# Editing a nanobody against a Burkholderiaceae DUF995 protein

The target is a DUF995 domain-containing protein from Burkholderiaceae, possibly just one domain of it: MIGVLLLAGAALAQTSPANKPIESTHRAGPNGLEGWIESYPFEDGQSYPTTLVIAQGRYVIRRIKGDPFVWRWMFWENGKQVAYQTGSLHFNLWCVLVDIPSGRELAHHDCYRELADDAPAWVKSLQDAR

The starting binder is a 116-residue nanobody (VHH): EVQLVESGGGLVQAGGSLRLFCAASGFTVSSHNMAWLRQAPGKRREWVALIMSSGYKSYADSVKDRFTISRDNAKNTVSLQMNSLKPEDTAIYFCARFRINEILLWGQGTQVTVSS

Computed backbone of the complex, before any changes:
């Protein structure tokens, strides 16, 4: 008993529970959907957006981890899909389209460079999303 | 004053393992966000793994479940354990200290070459 408590206490003391992620404002979508960003706030005064969370009703139905971060995002096709930007703004930026019911990636597009005029509509709309 | 120095690179056969080390001077690694990046010939530099000051870790999908980032506060180092290496992992690997929109400091890099 004593050895187990000491080991558990030591392990928990090495990982800070005060560094739990915080939520952005929840953004409503069609059909009772909502989405928000989980971010880690750090001593540099900035929050690091690591995860896009999609919920319907009271239940989280998708958690999309960034590679490594999630930036702009929006619901697409009346809430059947979600589009998001992921990457580091210094090295890469990908636009990704995901089917919400299945979680399957439907498409991706290089969004680091200036978009061509014939880029897909969902990619162009994502650049203007909040 | 502040520096990052990478070590531990080399030539290894596919399926093998290597451990990279990043020694920091002039600041405490556990108080900052640290990452491993890599750049293969003819490719853009990409992120590989990160460890936030909070202890939160994240990995690029291409290395997930094969690579492990960690830090040693007593030695003031960050390390990257690389297992099940593939030729696609061949690159110069860099240790970096970063903020959300900028890389504040990075080292000279260490070469990892994975042969078939």
């Amino acid at each position: 008993m004593i050895g187990v408590l000491l080991l558990a206490g030591a392990a928990l003391a090495q990982t800070s529970p005060a560094n739990k992620p915080i939520e952005s404002t929840h953004r409503a979508g069609p059909n009772g959907l909502e989405g928000w960003i989980e971010s880690y706030p750090f001593e540099d005064g900035q929050s690091y957006p690591t995860t896009l969370v999609i919920a319907q009703g009271r239940y989280v139905i998708r958690r999309i981890k960034g590679d490594p971060f999630v930036w702009r995002w929006m619901f697409w096709e009346n809430g059947k899909q979600v589009a998001y930007q992921t990457g580091s703004l210094h090295f890469n930026l990908w636009c990704v389209l995901v089917d919400i019911p299945s979680g399957r990636e439907l498409a991706h597009h290089d969004c680091y460079r200036e978009l061509a005029d014939d880029a897909p509509a969902w990619v162009k709309s994502l650049q203007d999303a909040r | 004053e502040v520096q990052l120095v990478e070590s531990g690179g080399g030539l290894v056969q596919a399926g093998g393992s290597l451990r990279l080390f990043c020694a920091a001077s002039g600041f405490t690694v556990s108080s900052h966000n640290m990452a491993w990046l890599r750049q293969a010939p003819g490719k853009r530099r990409e992120w590989v793994a990160l460890i936030m000051s909070s202890g939160y870790k994240s990995y690029a999908d291409s290395v997930k479940d094969r690579f492990t980032i960690s830090r040693d506060n007593a030695k003031n180092t960050v390390s990257l354990q690389m297992n099940s290496l593939k030729p696609e992992d061949t690159a110069i690997y860099f240790c970096a200290r970063f903020r959300i929109n900028e890389i504040l400091l990075w080292g000279q890099g260490t070469q990892v070459t994975v042969s078939s």

Residues are numbered sequentially along each chain, not by an antibody scheme. The binder's CDRs meet the target's strands around Y40, Y48 and W71 and its loops around F69 and H90, while the framework reaches target D67, P68, F91 and D110. All structures and changes in binding here are computed, not measured.

Each mutant is built on the working design, the best so far, and compared with it.

## I100Q

In binder CDR3, I100 lies against target Q46, Y48 and W71, and its backbone hydrogen-bonds to Q46 and Y48. Against the working design, I100Q is predicted to make a poorer binder. No reliable pose emerges, so we can only infer that a polar amide suits this aromatic surface less well than a hydrocarbon.

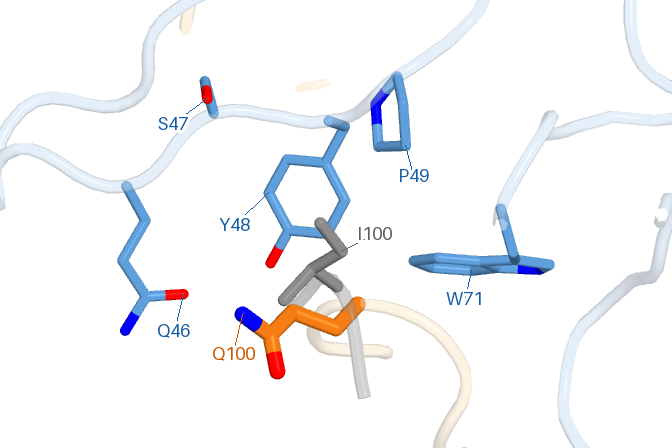
I100Q near target Q46, Y48 and W71, with the old side chain gray, the new one orange and target residues blue. In every panel, a dashed line is a polar contact in that particular model; the description keeps to bonds found in a majority of the models.

## M52I

M52, in binder CDR2, touches target Y48 and F69. When M52I is introduced, predicted binding is essentially unchanged. Isoleucine keeps Y48 and trades F69 for Y40, while binder N101 loses its backbone hydrogen bond to target H90. Similarly sized hydrophobic side chains seem to serve about equally, and methionine stays.

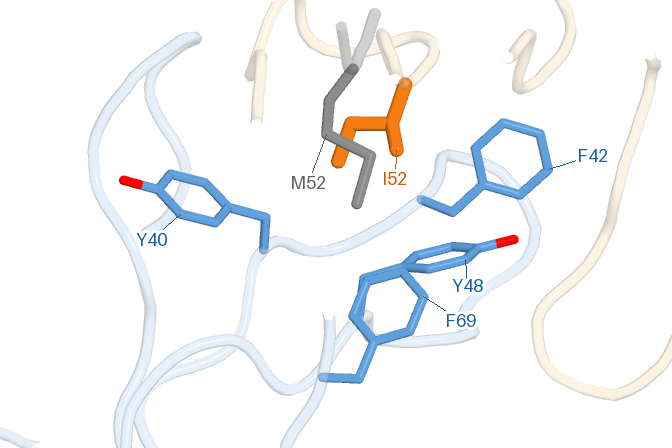
M52I among target Y40, F42, Y48 and F69.

## F98L

The ring of binder F98, in CDR3, rests against target Y48. F98L is a predicted step back from the working design. The mutant has no dependable pose to inspect, but leucine may be a poor substitute for a flat ring beside the tyrosine.

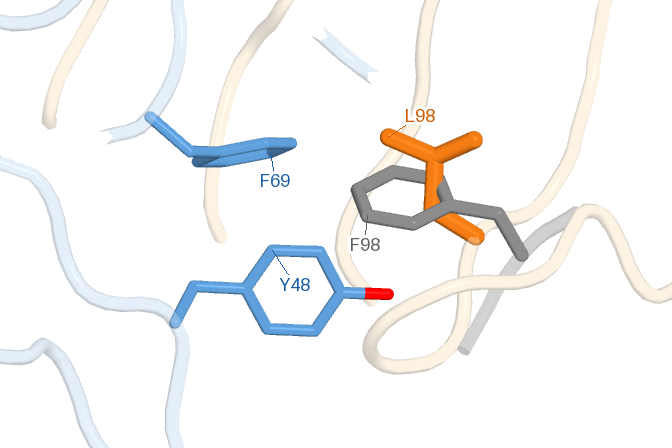
F98L beside target Y48 and F69.

## S53T

Binder S53, in CDR2, only grazes target F42. S53T is predicted to leave binding about where it was. Threonine, with its extra methyl group, makes fuller contact with F42, apparently too little to matter. Serine stays.

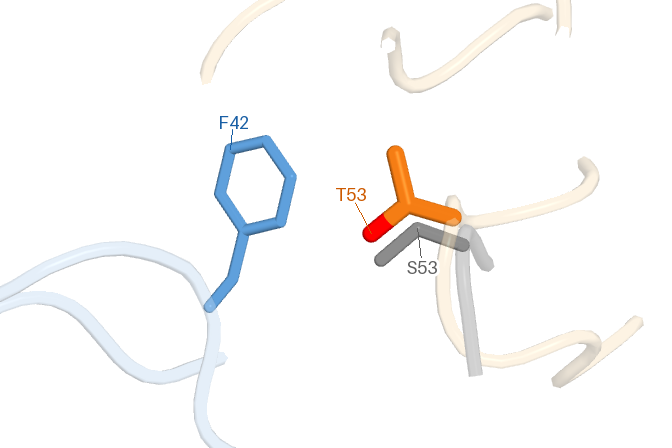
S53T next to target F42.

## M52A

This edit shortens binder M52, which touches target Y48 and F69, to a methyl group. With M52A, predicted binding improves greatly. Alanine meets target F42, and binder N33 in CDR1 gains contact and hydrogen bonds with target E43, although binder F98 loses Y48. Removing bulk probably lets the target strand carrying F42 and E43 settle closer, which the larger isoleucine would not allow. M52A joins the working design.

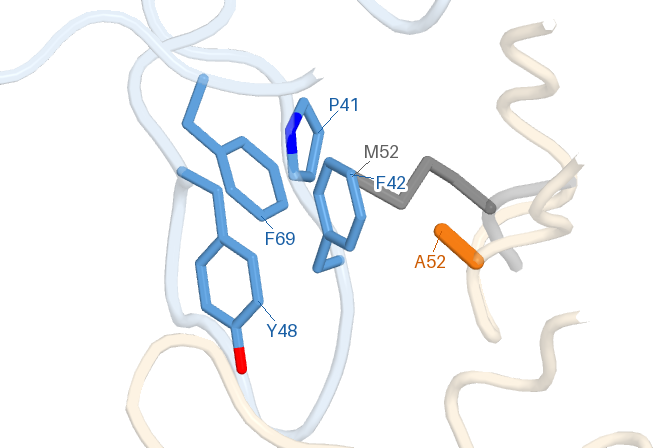
M52A with target P41, F42, Y48 and F69.

## S54N/R99L

Binder S54, in CDR2, now nestles against target P41 and hydrogen-bonds to N19 and the backbones of P41 and F42. R99, in CDR3, just brushes target E43 and Y48. The pair is a large predicted regression.

N54 touches E43 but has none of serine's hydrogen bonds, L99 makes only glancing contacts, and binder N33 loses E43. Disturbed pairing with the target strand is a plausible cause, though the two edits cannot be separated.

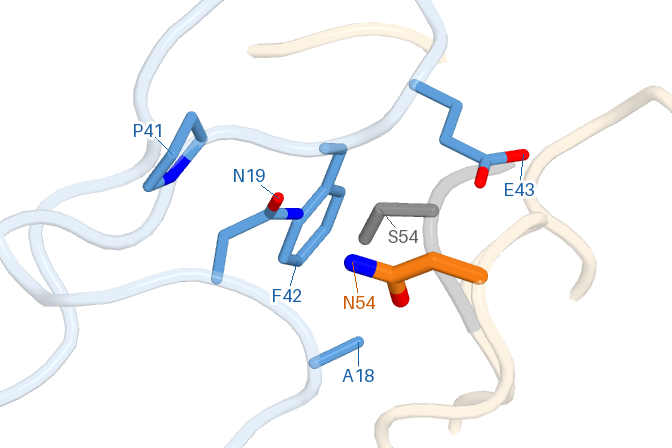
S54N near target N19, P41, F42 and E43.

## N101D

Binder N101, in CDR3, makes a backbone hydrogen bond to target H90. Against the working design, N101D is predicted to give a better binder.

Aspartate tucks against target F69, W71 and S88, and hydrogen-bonds to S88, H90 and the backbone of L89. Binder E102 gains contact with target H90, and binder W47 gains target F91 while loosening its hold on D67. A compact carboxylate, a strong hydrogen-bond acceptor, seems well matched to this loop's donors. The edit is carried forward.

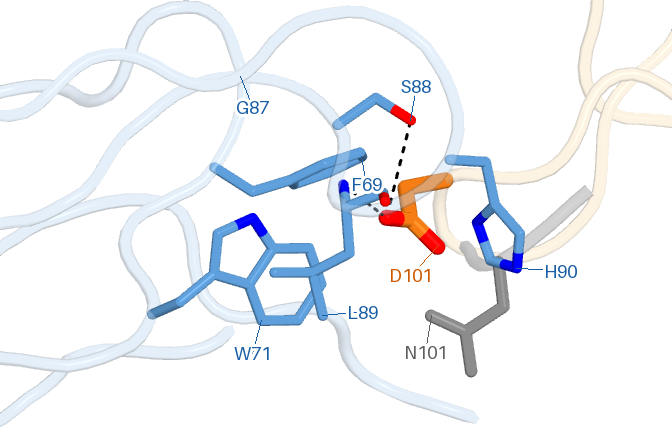
N101D beside target F69, W71, S88, L89 and H90.

## N33M/A52M

Binder N33 touches target F42 and E43 and hydrogen-bonds to E43 and Y48, while A52 sits against F42. When both become methionine, predicted binding is greatly weakened.

The pose shifts, with M33 on target Y48 and F69 and M52 on Y40 and Y48. Binder R44 and R45 lose their hydrogen bonds to target N92. The result fits the earlier preference for alanine at 52, and methionine cannot replace asparagine's side-chain hydrogen bonds, but each edit's share is unknown.

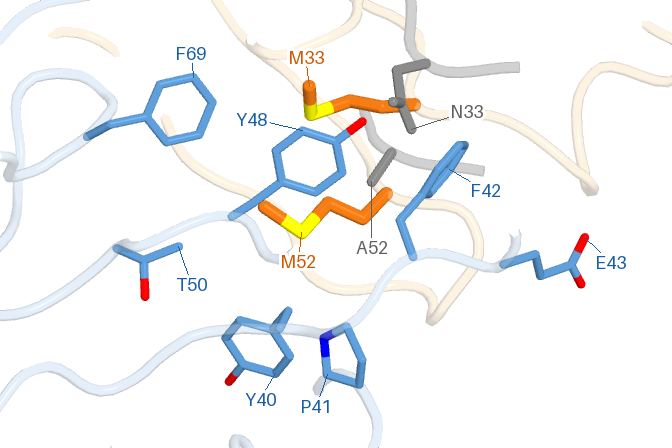
N33M/A52M among target Y40, F42, E43, Y48 and F69.

## L50G/S58L

In binder CDR2, L50 contacts target F42 and P68, while S58 skims G66 and P68. L50G/S58L is predicted to fall far behind the working design.

Glycine makes no lasting contact, and L58 reaches target F69. Binder N33 loses target E43, and binder D61 gains a backbone hydrogen bond to target D67 but brings like charges together. A hollow left at 50 could explain the loss, though neither edit is tested alone.

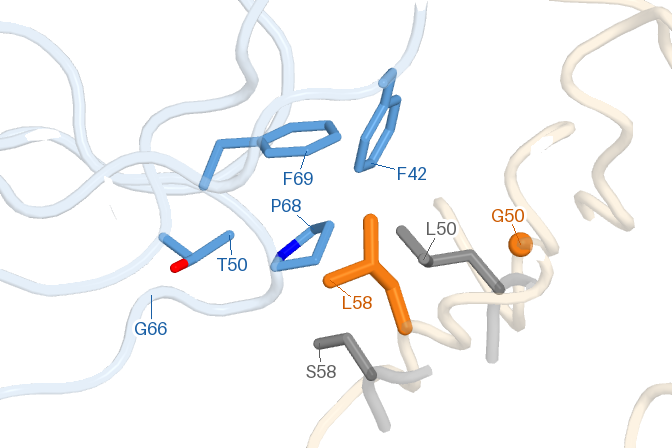
L50G/S58L with target F42, G66, P68 and F69.

## Y56R/I100L

Binder Y56, in CDR2, spreads across target Y40, F42 and T50. I100 touches target Y48 and W71, with a backbone hydrogen bond to Y48. Together, Y56R and I100L are predicted to make a far poorer binder.

Arginine retains only Y40, while leucine keeps Y48 and exchanges W71 for Q46. The binder's hydrogen bonds from N33 to target E43 and from R44 to target N92 also go. Losing tyrosine's broad face may be costly, but this mutant alone cannot show that.

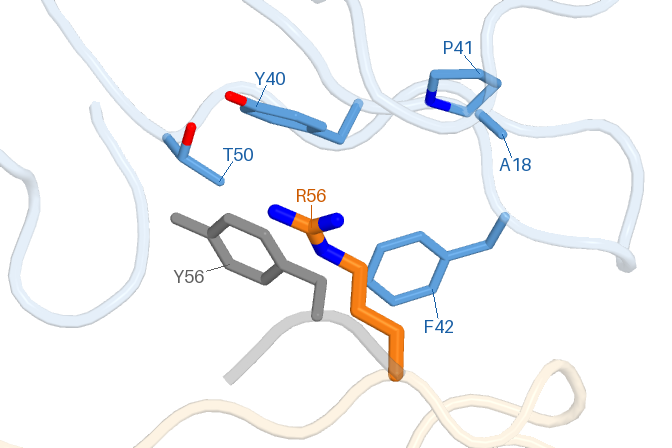
Y56R near target Y40, F42 and T50.

## D101Y

Binder D101 sits against target F69, W71 and S88 and hydrogen-bonds along the loop from S88 to H90. Introducing D101Y weakens predicted binding. Tyrosine touches target W71 and L89 but makes none of those bonds, and binder R44 and R45 let go of target N92. Aromatic contact apparently does not repay the lost polar network.

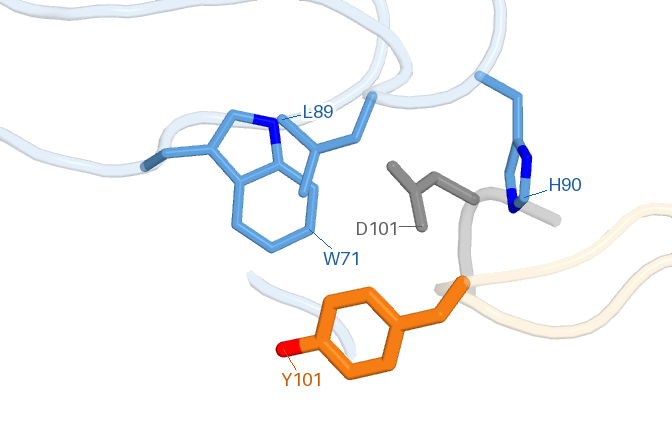
D101Y by target W71, L89 and H90, with the old binder laid onto the new pose.

## K57I/I100L

Binder K57, in CDR2, has no persistent target contact, while I100 touches target Y48 and W71 and bonds to Y48 through its backbone. K57I/I100L is a predicted improvement on the working design.

I57 also stays clear of the target, and L100 keeps the same partners as isoleucine. The contacts do not explain the gain, and neither edit can claim it alone. Since leucine is acceptable here, Y56R becomes the likelier cause of the Y56R/I100L result. Both K57I and I100L are carried forward.

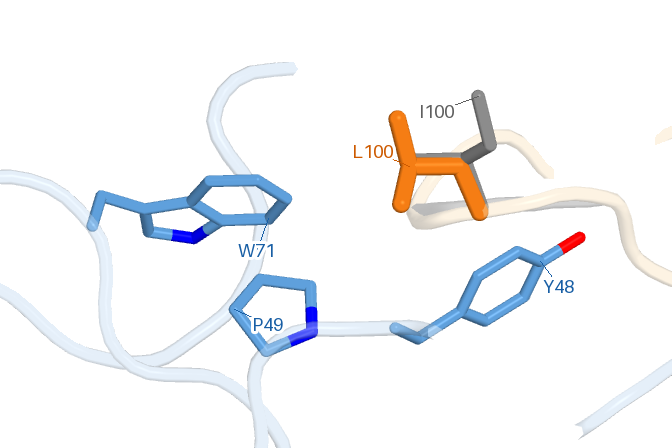
I100L beside target Y48, P49 and W71.

## S53A

Binder S53 now touches target E43 and shares a backbone-to-backbone hydrogen bond with F42. S53A is predicted to leave binding much the same. Alanine preserves both interactions, which suggests that the hydroxyl is dispensable and agrees with the earlier tolerance of threonine. Serine remains.

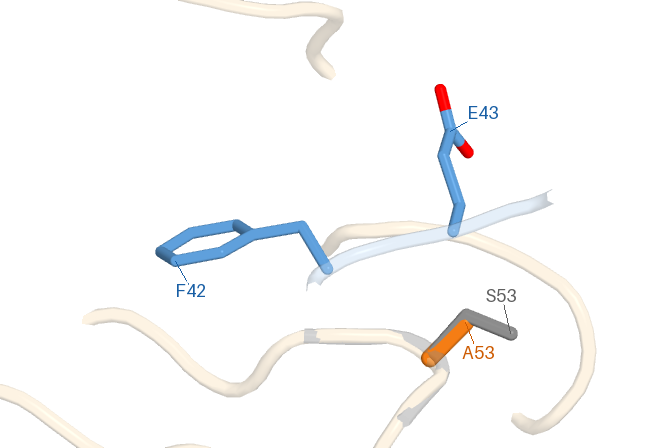
S53A alongside target F42 and E43.

## D101W

Here tryptophan replaces binder D101, which contacts target F69 and W71 and hydrogen-bonds to S88, L89 and H90. With D101W, predicted binding is weakened. The indole lies against W71 and L89, and only a backbone hydrogen bond to H90 ties it to the loop. Binder E102 also loses target H90. As with tyrosine, a large ring seems unable to do the carboxylate's job.

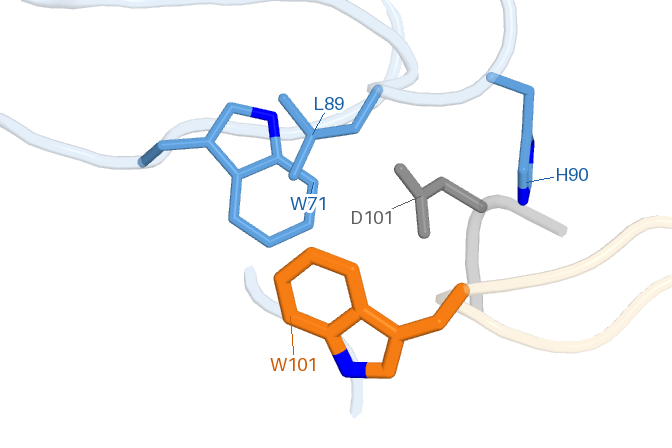
D101W by target W71, L89 and H90, with the old binder laid onto the new pose.

## S54R/D101N

Binder S54 touches target P41 and F42 and hydrogen-bonds to their backbones, while D101 engages the target loop from S88 to H90. S54R/D101N marks a large predicted step back.

Arginine keeps the backbone pairing with F42 and reaches E43, but loses the hydrogen bond to P41. N101 has no stable target contact. The earlier advantage of aspartate over asparagine suggests that the reversal contributes, while the cost of S54R remains uncertain.

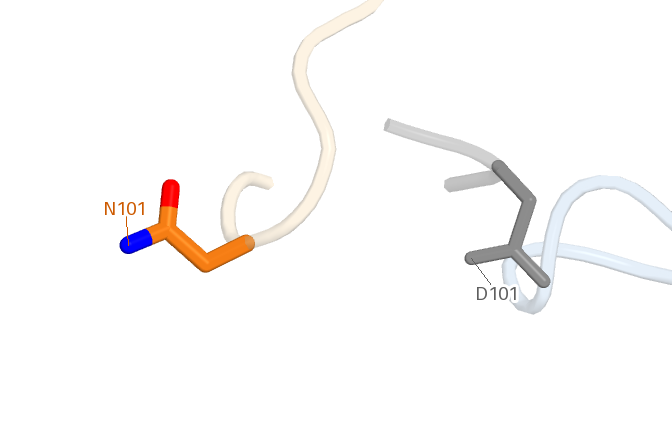
D101N, with the old binder laid onto the new pose and no target residue close enough to be drawn.

## L50F

Binder L50 fits against target F42 and P68. Against the working design, L50F is predicted to give a much poorer binder.

Phenylalanine keeps both partners and adds target F69. However, binder S53 loses its backbone pairing with target F42, and both binder N33 and S53 lose packing against target E43. The larger ring probably props the binder away from that strand, so an added local contact comes at its neighbors' expense.

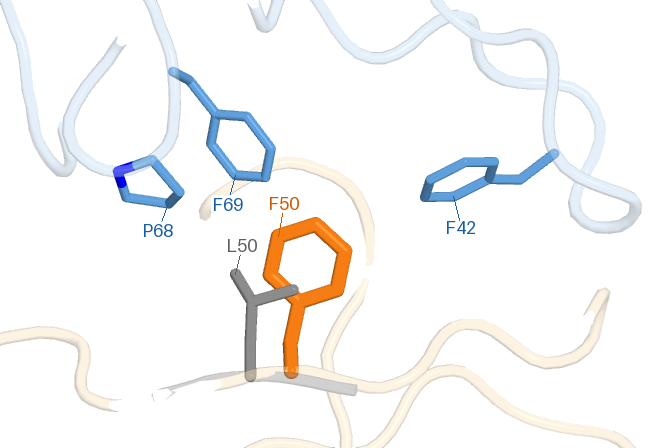
L50F among target F42, P68 and F69.

## R99K

Binder R99 now forms a salt bridge with target E43. When R99K is introduced, predicted binding hardly moves. Lysine only brushes E43 and Y48, and binder N33 loses its hydrogen bond to E43. The salt bridge therefore seems to add little, at least while the positive charge is retained. Arginine stays.

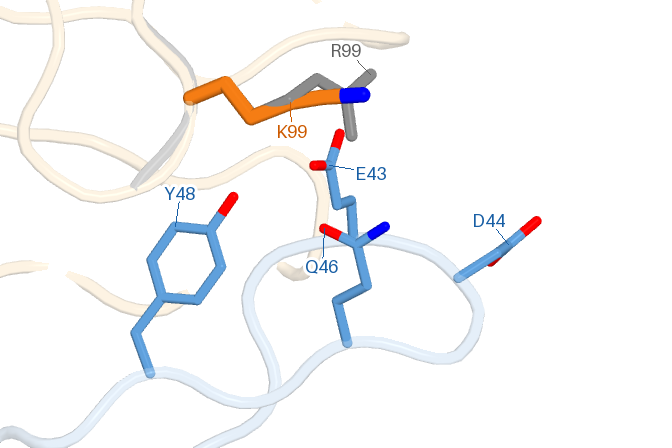
R99K near target E43, D44, Q46 and Y48.

## F98Y

Binder F98 now contacts both target F42 and Y48. F98Y, which adds only a hydroxyl, is a large predicted regression.

Tyrosine keeps both partners, but binder N33 and S53 lose packing against target E43, and binder R44 loses its hydrogen bond to target N92. The hydroxyl may be hard to accommodate in a snug, nonpolar space. Together with F98L, this suggests a need for phenylalanine's particular shape.

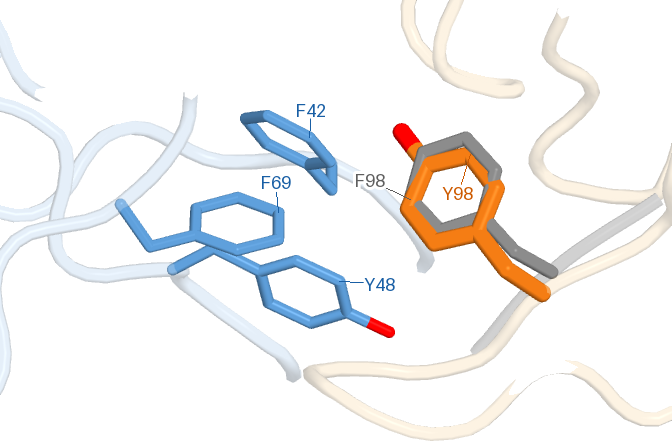
F98Y beside target F42, Y48 and F69.

## The resulting design

The best design carries M52A/K57I/I100L/N101D. It is predicted to bind far better than the starting nanobody, and its interface is modelled with confidence.

Its sequence is: EVQLVESGGGLVQAGGSLRLFCAASGFTVSSHNMAWLRQAPGKRREWVALIASSGYISYADSVKDRFTISRDNAKNTVSLQMNSLKPEDTAIYFCARFRLDEILLWGQGTQVTVSS

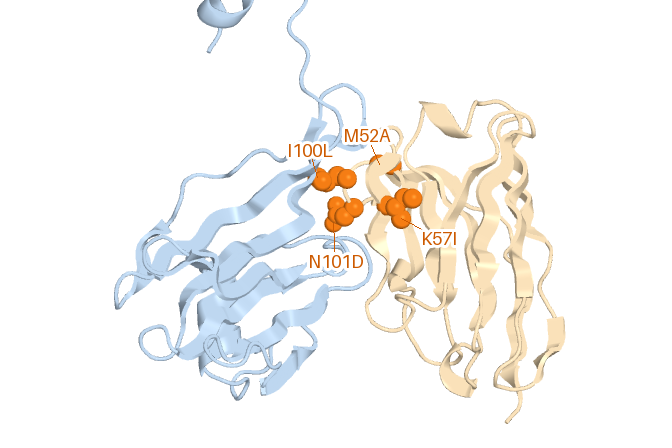
The whole final complex, with the target pale blue, the binder pale orange and side chains that differ from the start as orange spheres.

## What this target wants from a binder

The predictions favor a close fit to the target strand from P41 to E43. That means a very small side chain at binder position 52 and a medium hydrophobic one, leucine, at 50. Binder S53 and S54 pair with the target backbone, with 53 also tolerating alanine or threonine. Binder N33 supplies hydrogen bonds and Y56 a broad aromatic face. N33, S54 and Y56 look worth keeping, although each was changed only alongside another edit.

In CDR3, the predictions favor phenylalanine at 98 against target F42 and Y48, an aliphatic residue at 100 against target Y48 and W71, and aspartate at 101 for the target loop from S88 to H90. Arginine and lysine serve about equally at 99. L100 is favored together with I57, whose own role is unresolved.

Binder L37, R45, W47 and I103 gather around target F91, and binder R44 forms a salt bridge with target D110. These positions were never edited, so their preferences are unknown.

The changes to avoid are a ring at binder position 50, bulk at 52, leucine or tyrosine at 98, glutamine at 100 and large aromatics at 101. In these models, a side chain that lets its neighbors settle against the target can be worth more than one that adds a contact of its own.